# Substitutions in a minibinder against ribonuclease VapC

The target is the bacterial ribonuclease VapC.

Target sequence: MIIDTSALIAVLTGEEGSEALVEAIVAERGGIPAPAMVEFVRVASNQRFGLRAEAEDMLAKFERRGCATLAFTHDHARIANEAEPLYGSGNGNGGPLNLLDLMVYAVARERGEPLLCTGKDFAVTDIALHKASRPW

Starting binder sequence: MTYIEYLAEQGMFFKVIILKVLIKMHKRRKRAKGESTEGVDDLSPEQLERMYDSFFAEDDEAEFAQ

Predicted structure:
């Protein structure tokens, strides 16, 4: 199970459906791609949320419970670049995945693991979504 | 007002969600063993705090959390 930034934000803020996300993380642990960790702390630090310290604490706690931190490698970069014309939002491609989404996609694709996320962006891709994900 | 409801009013959403999941897992383990789940919903604030802290504790901290 690969954990996207969107799932981490939903847990941090207590969004509807976050219990199911936490249950999946607790039961299966999963892996957080390094780019998703950077995005999570940055989004949480936005003055609208002001939750940087809570986000950093949450990551440390999940790591203590055995959530892996997954490196972003050369193979992941190759996969992300190949996916960019298919699913990317940049360069007029019209897809739903921004740069960081493509990086998370690449990690999930390379590992062949379902993605834990919220929203619709990843639902159009060829990767499986975890059953606790909320694509709507 | 329950202690979990109090924590939610304080904006402690991560802790609230973790505690709800831990209670649910504890009930599942009891049911799987044929044990009663009576009293699981009546855990004191002190018991809930220990449950939360123990779940994330390092080995040394876990010894002091009891």
């Amino acid at each position: 199970m690969i954990i996207d930034t969107s799932a981490l934000i939903a847990v941090l803020t207590g969004e509807e459906g976050s219990e199911a996300l936490v249950e999946a993380i607790v039961a299966e642990r999963g892996g957080i791609p390094a780019p998703a960790m950077v995005e999570f702390v940055r989004v949480a630090s936005n003055q609208r949320f002001g939750l940087r310290a809570e986000a950093e604490d949450m990551l440390a706690k999940f790591e203590r419970r055995g959530c892996a931190t997954l490196a972003f490698t050369h193979d992941h970069a190759r996969i992300a670049n190949e996916a960019e014309p298919l699913y990317g939002s940049g360069n007029g491609n019209g897809g739903p995945l921004n740069l960081l989404d493509l990086m998370v996609y690449a990690v999930a694709r390379e590992r062949g693991e379902p993605l834990l996320c919220t929203g619709k962006d990843f639902a159009v891709t060829d990767i499986a979504l975890h059953k606790a994900s909320r694509p709507w | 007002m329950t202690y979990i409801e109090y924590l939610a009013e304080q904006g402690m959403f991560f802790k609230v969600i973790i505690l709800k999941v831990l209670i649910k897992m504890h009930k599942r383990r009891k049911r799987a063993k044929g044990e009663s789940t009576e009293g699981v919903d009546d855990l004191s604030p002190e018991q809930l705090e220990r449950m939360y802290d123990s779940f994330f504790a390092e080995d040394d901290e876990a010894e002091f959390a009891q």

All structures and binding outcomes here are computed predictions, and none has been measured in an experiment.

## 1. Phe14 to Val

Q: The binder's Phe14, on its second helix, rests against the target's Val11, Met58, Lys61 and Phe62. Could Phe14 to Val boost affinity?

A: No, it is predicted to reduce binding sharply, and the starting design remains the current lead. The variant has no reliable placement on the target. Valine is hydrophobic, but probably too short to span the patch that the ring covers.

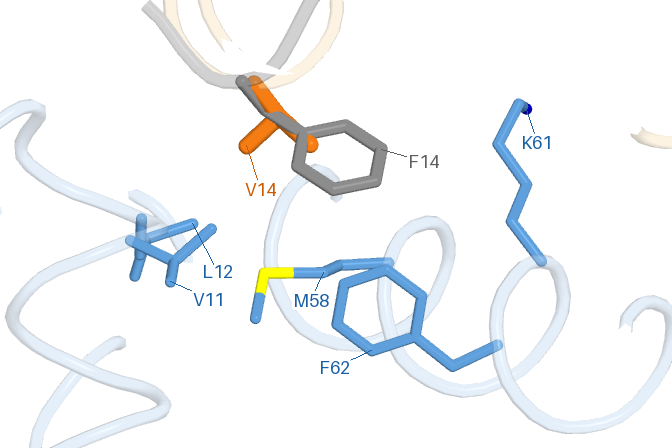
Phe14 to Val, with the old side chain in gray, the new one in orange, and the target's Val11, Leu12, Met58, Lys61 and Phe62 in blue. Each close-up shows one of several predicted models, with close polar atoms joined by dashes; the description keeps to bonds found in a majority of the models.

## 2. Phe13 to Met

Q: The binder's Phe13, also on helix 2, lies against the target's Thr13 and Gly14. Assume Phe13 to Met is introduced. Is binding predicted to drop?

A: No, it is predicted to rise, and this variant becomes the current lead. Methionine touches the same two residues, while the binder's Lys20 loses its salt bridge to the target's Glu19. The contacts do not explain the gain, though a flexible chain may fit better where the target's helix gives way to a loop.

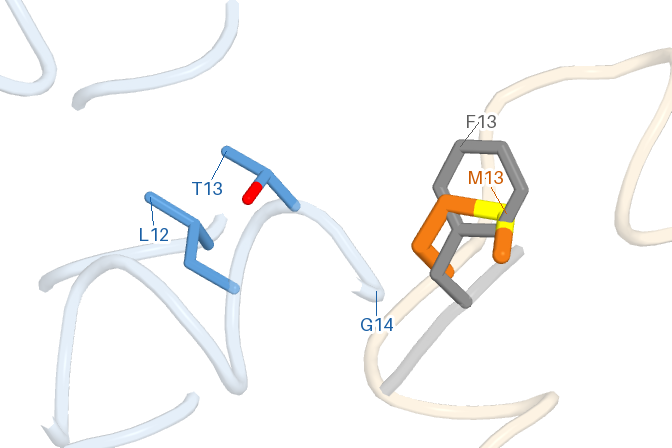
Phe13 to Met, beside the target's Leu12, Thr13 and Gly14.

## 3. Phe14 to Glu and Phe56 to Glu

Q: The binder's Phe14 covers the patch around the target's Met58, and its Phe56, on helix 3, leans on the target's Lys61 and Arg65. What is the predicted effect of changing both to Glu?

A: Negative, and strongly so. The current lead stays. No dependable bound arrangement emerges, plausibly because two large nonpolar surfaces give way to charges that are costly to bury. This variant cannot divide the blame between them.

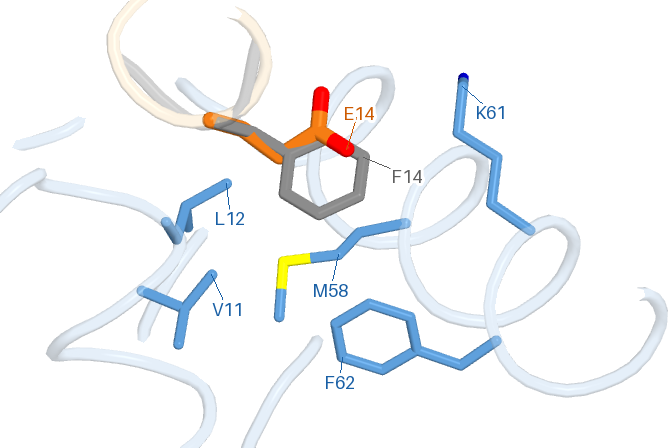
Phe14 to Glu, with the target's Val11, Met58, Lys61 and Phe62.

## 4. Ile17 to Val

Q: On binder helix 2, Ile17 touches the target's Gly14, Ser18, Glu19 and Val22. How would Ile17 to Val change engagement with the target?

A: It strengthens predicted engagement, so Val17 joins Met13 in the current lead. Valine gives up the target's Gly14 and keeps the other three contacts. The binder's Ile18 now reaches the target's Val22, and its Lys24 gains a salt bridge to the target's Glu19. Removing one carbon may let the helix settle more snugly.

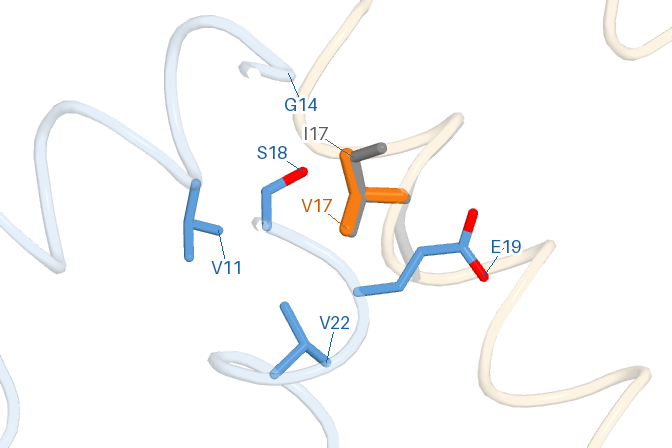
Ile17 to Val, near the target's Gly14, Ser18, Glu19 and Val22.

## 5. Phe14 to Ile

Q: The binder's Phe14 still contacts the target's Val11, Met58, Lys61 and Phe62. Could Phe14 to Ile boost binding?

A: No, predicted binding falls steeply, and the current lead is unchanged. The binder cannot be placed with any certainty. Since isoleucine is very hydrophobic, the patch seems to need the reach and flat shape of the ring as well as its nonpolar character.

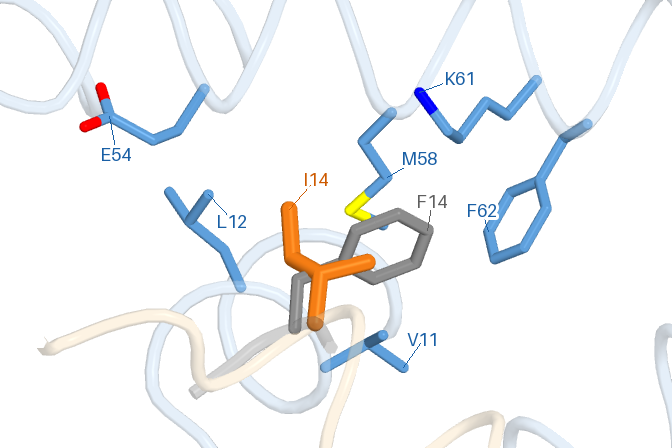
Phe14 to Ile, with the target's Val11, Met58, Lys61 and Phe62.

## 6. Met13 to His and Val21 to Asp

Q: On binder helix 2, Met13 meets the target's Thr13 and Gly14, and Val21 meets the target's Glu19, Val22 and Glu23. Assume Met13 to His and Val21 to Asp are introduced. Is binding predicted to drop?

A: Yes, it is predicted to drop, and neither is kept. His13 retains both contacts, while Asp21 touches the target's Val22 and Glu23, bringing two negative charges close together. The binder's Ile18 contact disappears, and its Lys20 replaces Lys24 in pairing with the target's Glu19. Charge repulsion is a plausible cause, although the histidine may contribute.

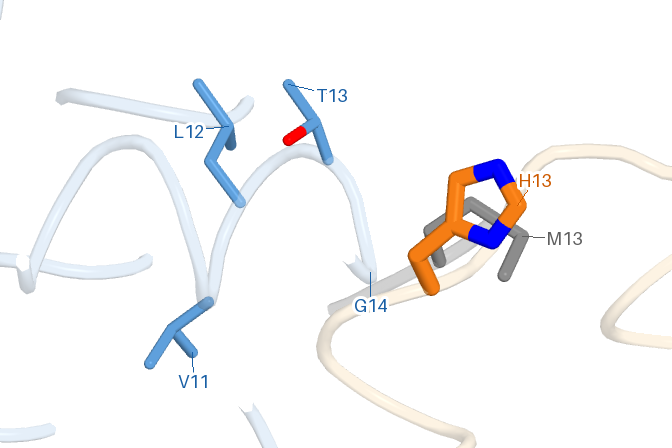
Met13 to His, beside the target's Leu12, Thr13 and Gly14.

## 7. Phe14 to Val and Arg28 to Ala

Q: The binder's Phe14 sits on the patch around the target's Met58, while Arg28, farther along binder helix 2, forms a salt bridge with the target's Glu23. What is the predicted effect of Phe14 to Val with Arg28 to Ala?

A: Negative, by a wide margin, so the current lead holds. Val14 reaches only the target's Leu12 and Met58, and Ala28 makes no lasting contact. Valine at position 14 is already damaging alone in variant 1, so it could account for much of the loss.

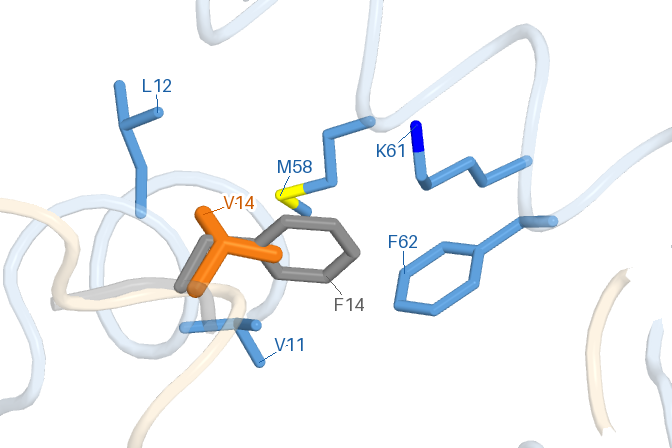
Phe14 to Val, with the target's Val11, Leu12, Met58, Lys61 and Phe62.

## 8. Tyr52 to Phe and Phe56 to Trp

Q: On binder helix 3, Tyr52 touches the target's Lys61. The binder's Phe56 lies against the target's Lys61 and Arg65 and makes a backbone hydrogen bond with its Arg64. How would Tyr52 to Phe and Phe56 to Trp change engagement?

A: They leave predicted engagement about the same and are not carried forward. Phe52 keeps its contact, while Trp56 adds the target's Phe62 and loses the hydrogen bond. Both remain aromatic, which probably preserves packing along the hydrocarbon stems of the target's basic side chains.

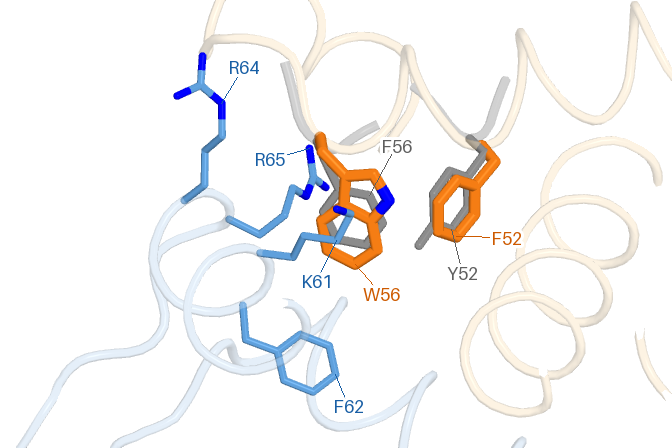
Phe56 to Trp and Tyr52 to Phe, with the target's Lys61, Phe62, Arg64 and Arg65.

## 9. Val17 to Leu and Phe56 to Leu

Q: The binder's Val17 fits against the target's Ser18, Glu19 and Val22, and its Phe56 against the target's Lys61 and Arg65. Could changing both to Leu boost affinity?

A: No, binding is expected to be far weaker, and the current lead stays. The prediction finds no convincing way to seat the binder. Leucine might crowd position 17, lack the broad face useful at position 56, or both.

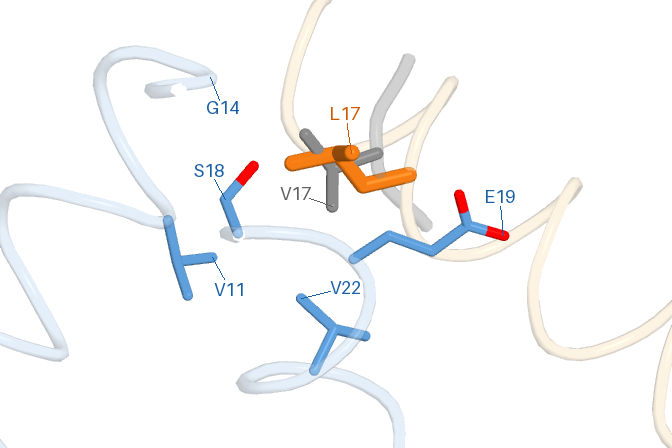
Val17 to Leu, near the target's Ser18, Glu19 and Val22.

## 10. Val17 to His and Arg28 to Asn

Q: The binder's Val17 contacts the target's Ser18, Glu19 and Val22, and its Arg28 pairs with the target's Glu23. Assume Val17 to His and Arg28 to Asn are introduced. Is binding predicted to drop?

A: Yes, a large drop is predicted, and both are set aside. His17 touches the target's Gly14, Glu19 and Val22 and hydrogen bonds to its Ser18. Asn28 has no stable partner, and the binder's Lys24 loses its bridge to the target's Glu19. One new hydrogen bond may not repay a bulky polar ring in a close fit, though the two substitutions are not separated here.

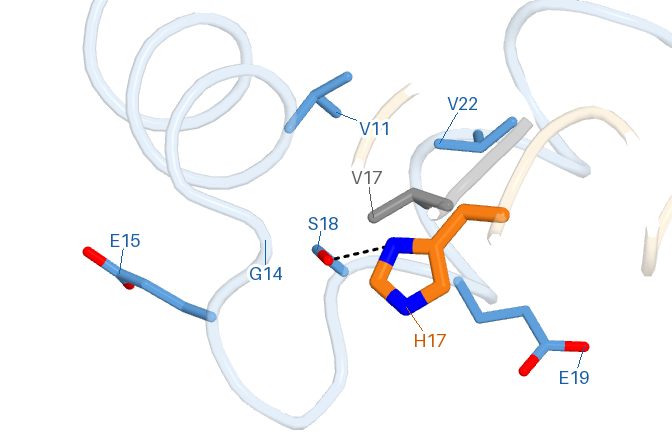
Val17 to His, near the target's Gly14, Ser18, Glu19 and Val22.

## 11. Phe14 to Asn and Arg28 to Val

Q: The binder's Phe14 spans the target's Val11, Met58, Lys61 and Phe62, and its Arg28 bridges to the target's Glu23. What is the predicted effect of Phe14 to Asn with Arg28 to Val?

A: Negative, and heavily so, leaving the current lead in place. Asn14 touches only the target's Val11 and Leu12, and Val28 makes no consistent contact. The binder's Ile18 and Phe56 pick up the target's Phe62, apparently without compensating. A small polar amide is probably a poor match for this hydrophobic patch.

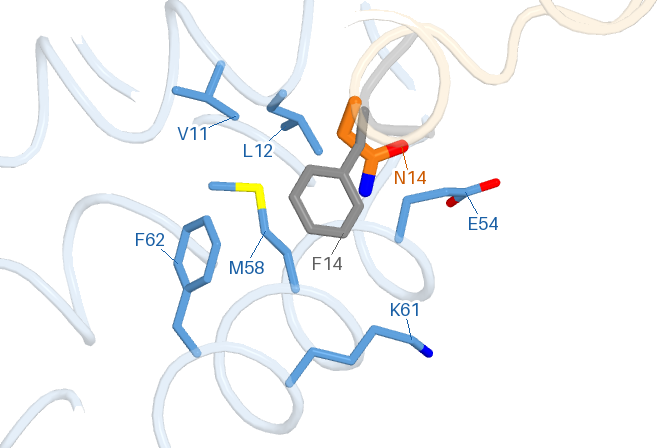
Phe14 to Asn, with the target's Val11, Leu12, Met58 and Phe62.

## 12. Val21 to Ala and Phe56 to Glu

Q: The binder's Val21 touches the target's Glu19, Val22 and Glu23, and its Phe56 rests on the target's Lys61 and Arg65. How would Val21 to Ala and Phe56 to Glu change engagement?

A: They greatly weaken predicted engagement, and neither is kept. Ala21 loses the target's Glu23. Glu56 forms salt bridges with the target's Lys61 and Arg64 but gives up its Arg65 contact and the backbone hydrogen bond. Lost nonpolar packing at one or both positions seems to outweigh the new charge pairs.

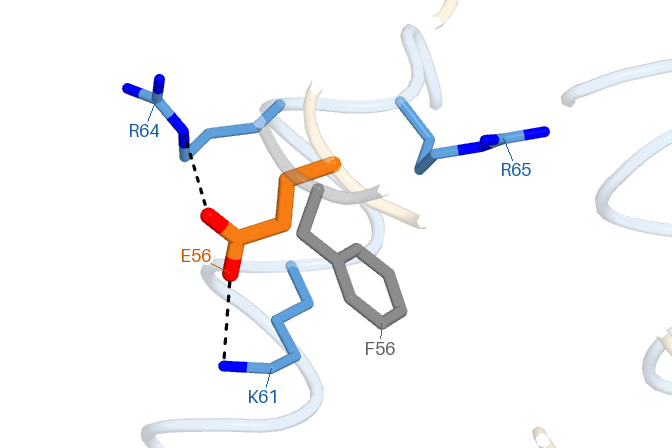
Phe56 to Glu, with the target's Lys61, Arg64 and Arg65.

## 13. Glu58 to Gly

Q: The binder's Glu58, in a loop after helix 3, touches the target's Arg64 in the starting design but has no persistent contact in the current lead. Could Glu58 to Gly boost affinity?

A: No, predicted binding stays about level, and the current lead is retained. Glycine makes no persistent contact either, which suggests that this side chain contributes little to the interface.

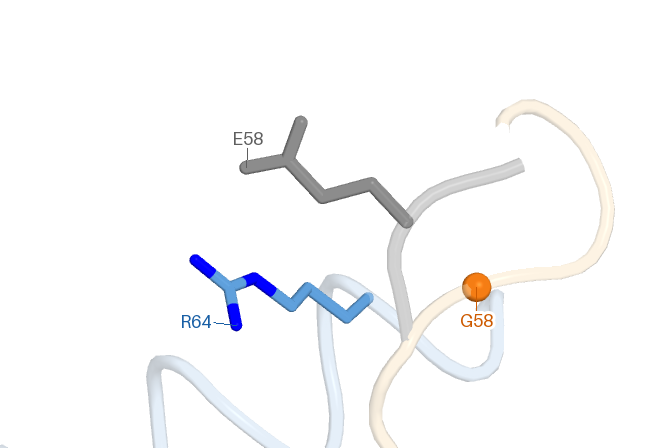
Glu58 to Gly, with the target's Arg64.

## 14. His26 to Leu

Q: The binder's His26 lies on helix 2 without any regular target contact. Assume His26 to Leu is introduced. Is binding predicted to drop?

A: No, it is predicted to stay roughly level, and the substitution is not adopted. Leucine also stays clear of the target, so its hydrophobic surface presumably has nothing there to pack against.

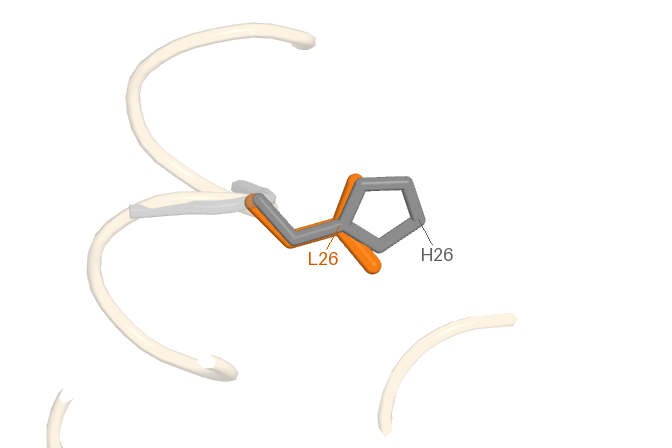
His26 to Leu, with no target residue close enough to be drawn.

## 15. Glu58 to Gly and Glu63 to Ala

Q: Neither the binder's loop residue Glu58 nor its Glu63, on helix 4, holds a stable target contact. What is the predicted effect of Glu58 to Gly with Glu63 to Ala?

A: Positive, and both enter the current lead. Gly58 just grazes the target's Arg65 and Ala63 has no lasting contact, but the binder's Asp60 gains a salt bridge to that arginine. A more flexible, less acidic segment may let Asp60 move into place. Since Glu58 to Gly alone is neutral in variant 13, Glu63 to Ala appears to matter, either by itself or together with the glycine.

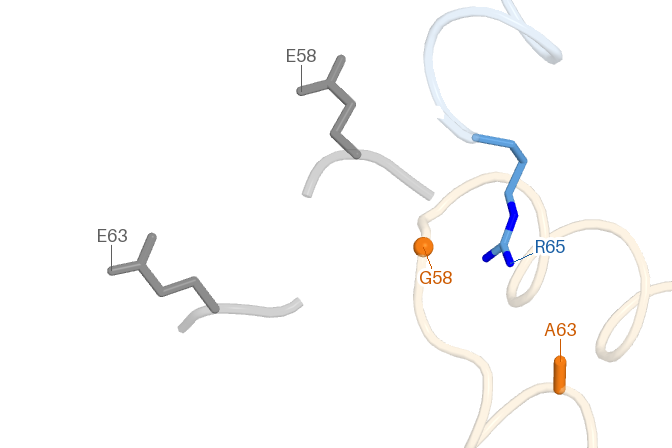
Glu58 to Gly and Glu63 to Ala, with the target's Arg65 and the old binder laid onto the new pose.

## 16. Phe14 to Met and Tyr52 to Pro

Q: The binder's Phe14 contacts the target's Val11, Met58, Lys61 and Phe62, and its Tyr52 also touches that lysine. How would Phe14 to Met and Tyr52 to Pro change engagement?

A: They weaken modelled engagement severely, and the current lead stands. Met14 reaches only the target's Leu12 and Met58, and Pro52 loses the lysine. Methionine may not fill the ring's space, and proline may distort helix 3. Either could drive the loss.

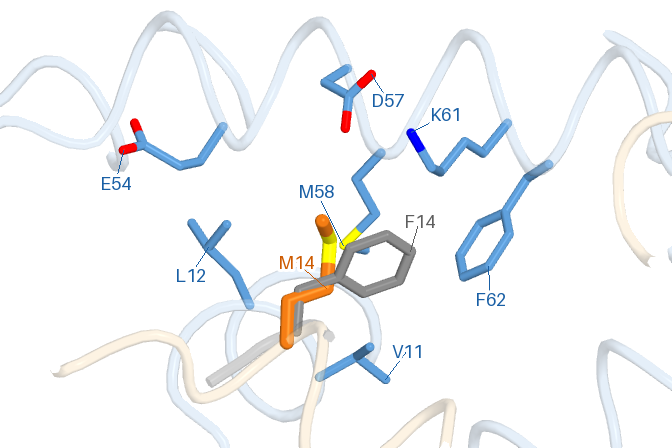
Phe14 to Met, with the target's Val11, Leu12, Met58, Lys61 and Phe62.

## 17. Phe56 to Asp

Q: The binder's Phe56 lies along the target's Lys61 and Arg65, with a backbone hydrogen bond to the target's Arg64. Could Phe56 to Asp boost affinity?

A: No, it is predicted to reduce binding greatly, so phenylalanine stays. Aspartate forms salt bridges with the target's Lys61 and Arg64 while losing the Arg65 contact and the hydrogen bond. This echoes variant 12, now with position 56 isolated. Water competes for surface charges, so these bridges probably return less than the ring's packing does.

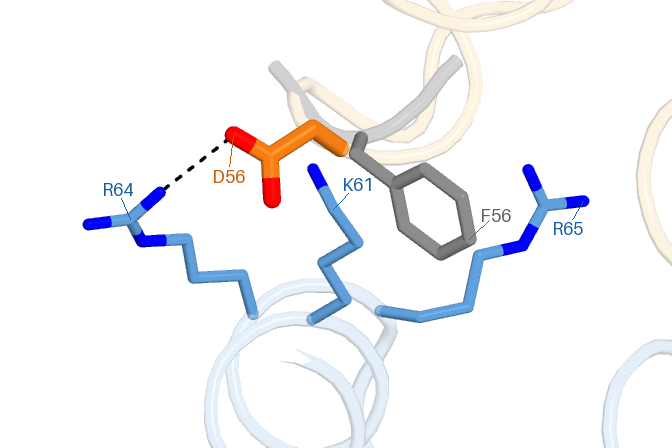
Phe56 to Asp, with the target's Lys61, Arg64 and Arg65.

## 18. Arg28 to Met

Q: The binder's Arg28 forms a salt bridge with the target's Glu23. Assume Arg28 to Met is introduced. Is binding predicted to drop?

A: No, it is predicted to stay about level, and the current lead keeps arginine. Met28 has no firm contact, and the binder's Lys24 settles against the target's Glu23 while losing its bridge to the target's Glu19. The Arg28 bridge looks dispensable, which points toward positions 14 and 17 as the main sources of loss in variants 7, 10 and 11.

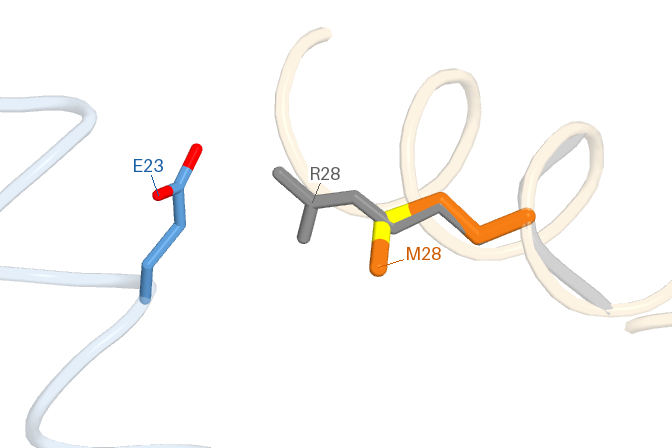
Arg28 to Met, with the target's Glu23.

## 19. Phe56 to Tyr

Q: The binder's Phe56 touches the target's Lys61 and Arg65 and makes a backbone hydrogen bond with the target's Arg64. What is the predicted effect of Phe56 to Tyr?

A: Negative, so the current lead is unchanged. Tyrosine keeps all of these contacts, which therefore do not explain the decline. Its added hydroxyl may be partly shielded from water without finding a partner.

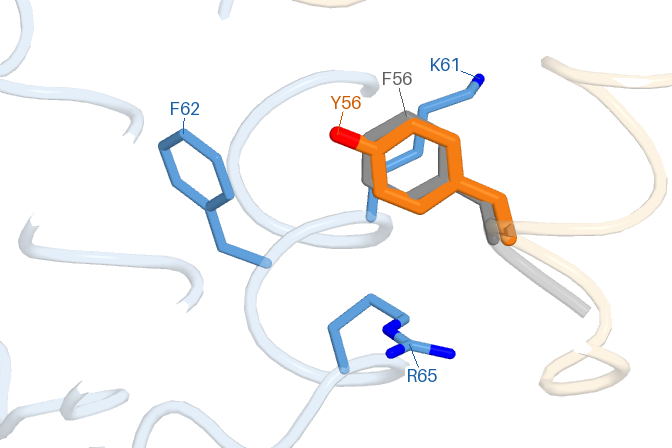
Phe56 to Tyr, with the target's Lys61, Phe62 and Arg65.

## What VapC wants from a binder

The best design overall is variant 15, which carries Phe13 to Met, Ile17 to Val, Glu58 to Gly and Glu63 to Ala. It is predicted to bind far better than the starting design, with a confidently modelled interface.

Final binder sequence: MTYIEYLAEQGMMFKVVILKVLIKMHKRRKRAKGESTEGVDDLSPEQLERMYDSFFAGDDEAAFAQ

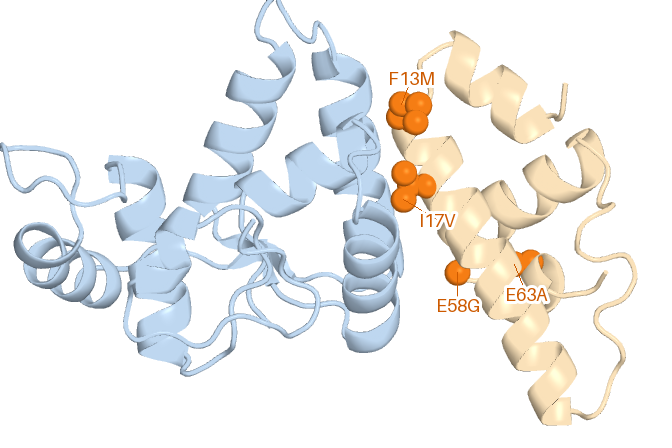
The whole final complex, with the target in pale blue, the binder in pale orange and the side chains that differ from the start as orange spheres.

The predictions favor two aromatic anchors on the binder. Phe14 covers the target's Val11, Met58, Lys61 and Phe62, and every variant that replaces it fares far worse. Phe56 lies along the target's Lys61 and Arg65. Tryptophan is tolerated there alongside Phe52, but tyrosine is less favorable.

Along binder helix 2, they favor modest nonpolar side chains: methionine over phenylalanine at position 13, valine over isoleucine at 17, and probably valine at 21, which is only changed in combination. The binder's Met25 and Phe55 both touch the target's Val26, and its Lys24 pairs with the target's Glu19 and Glu23, but no variant tests these three. At the edges, binder positions 26 and 28 each tolerate a nonpolar replacement, and Gly58 with Ala63 is favored, perhaps by helping Asp60 reach the target's Arg65.

The predictions argue against giving up the ring at binder position 14 and against an acid at 56, even though it forms salt bridges. Less certainly, because these come in pairs of substitutions, they disfavor bulk at 17, a negative charge at 21 and proline at 52. Overall, they favor preserving well-fitted nonpolar packing and adding charge pairs only where that packing stays intact.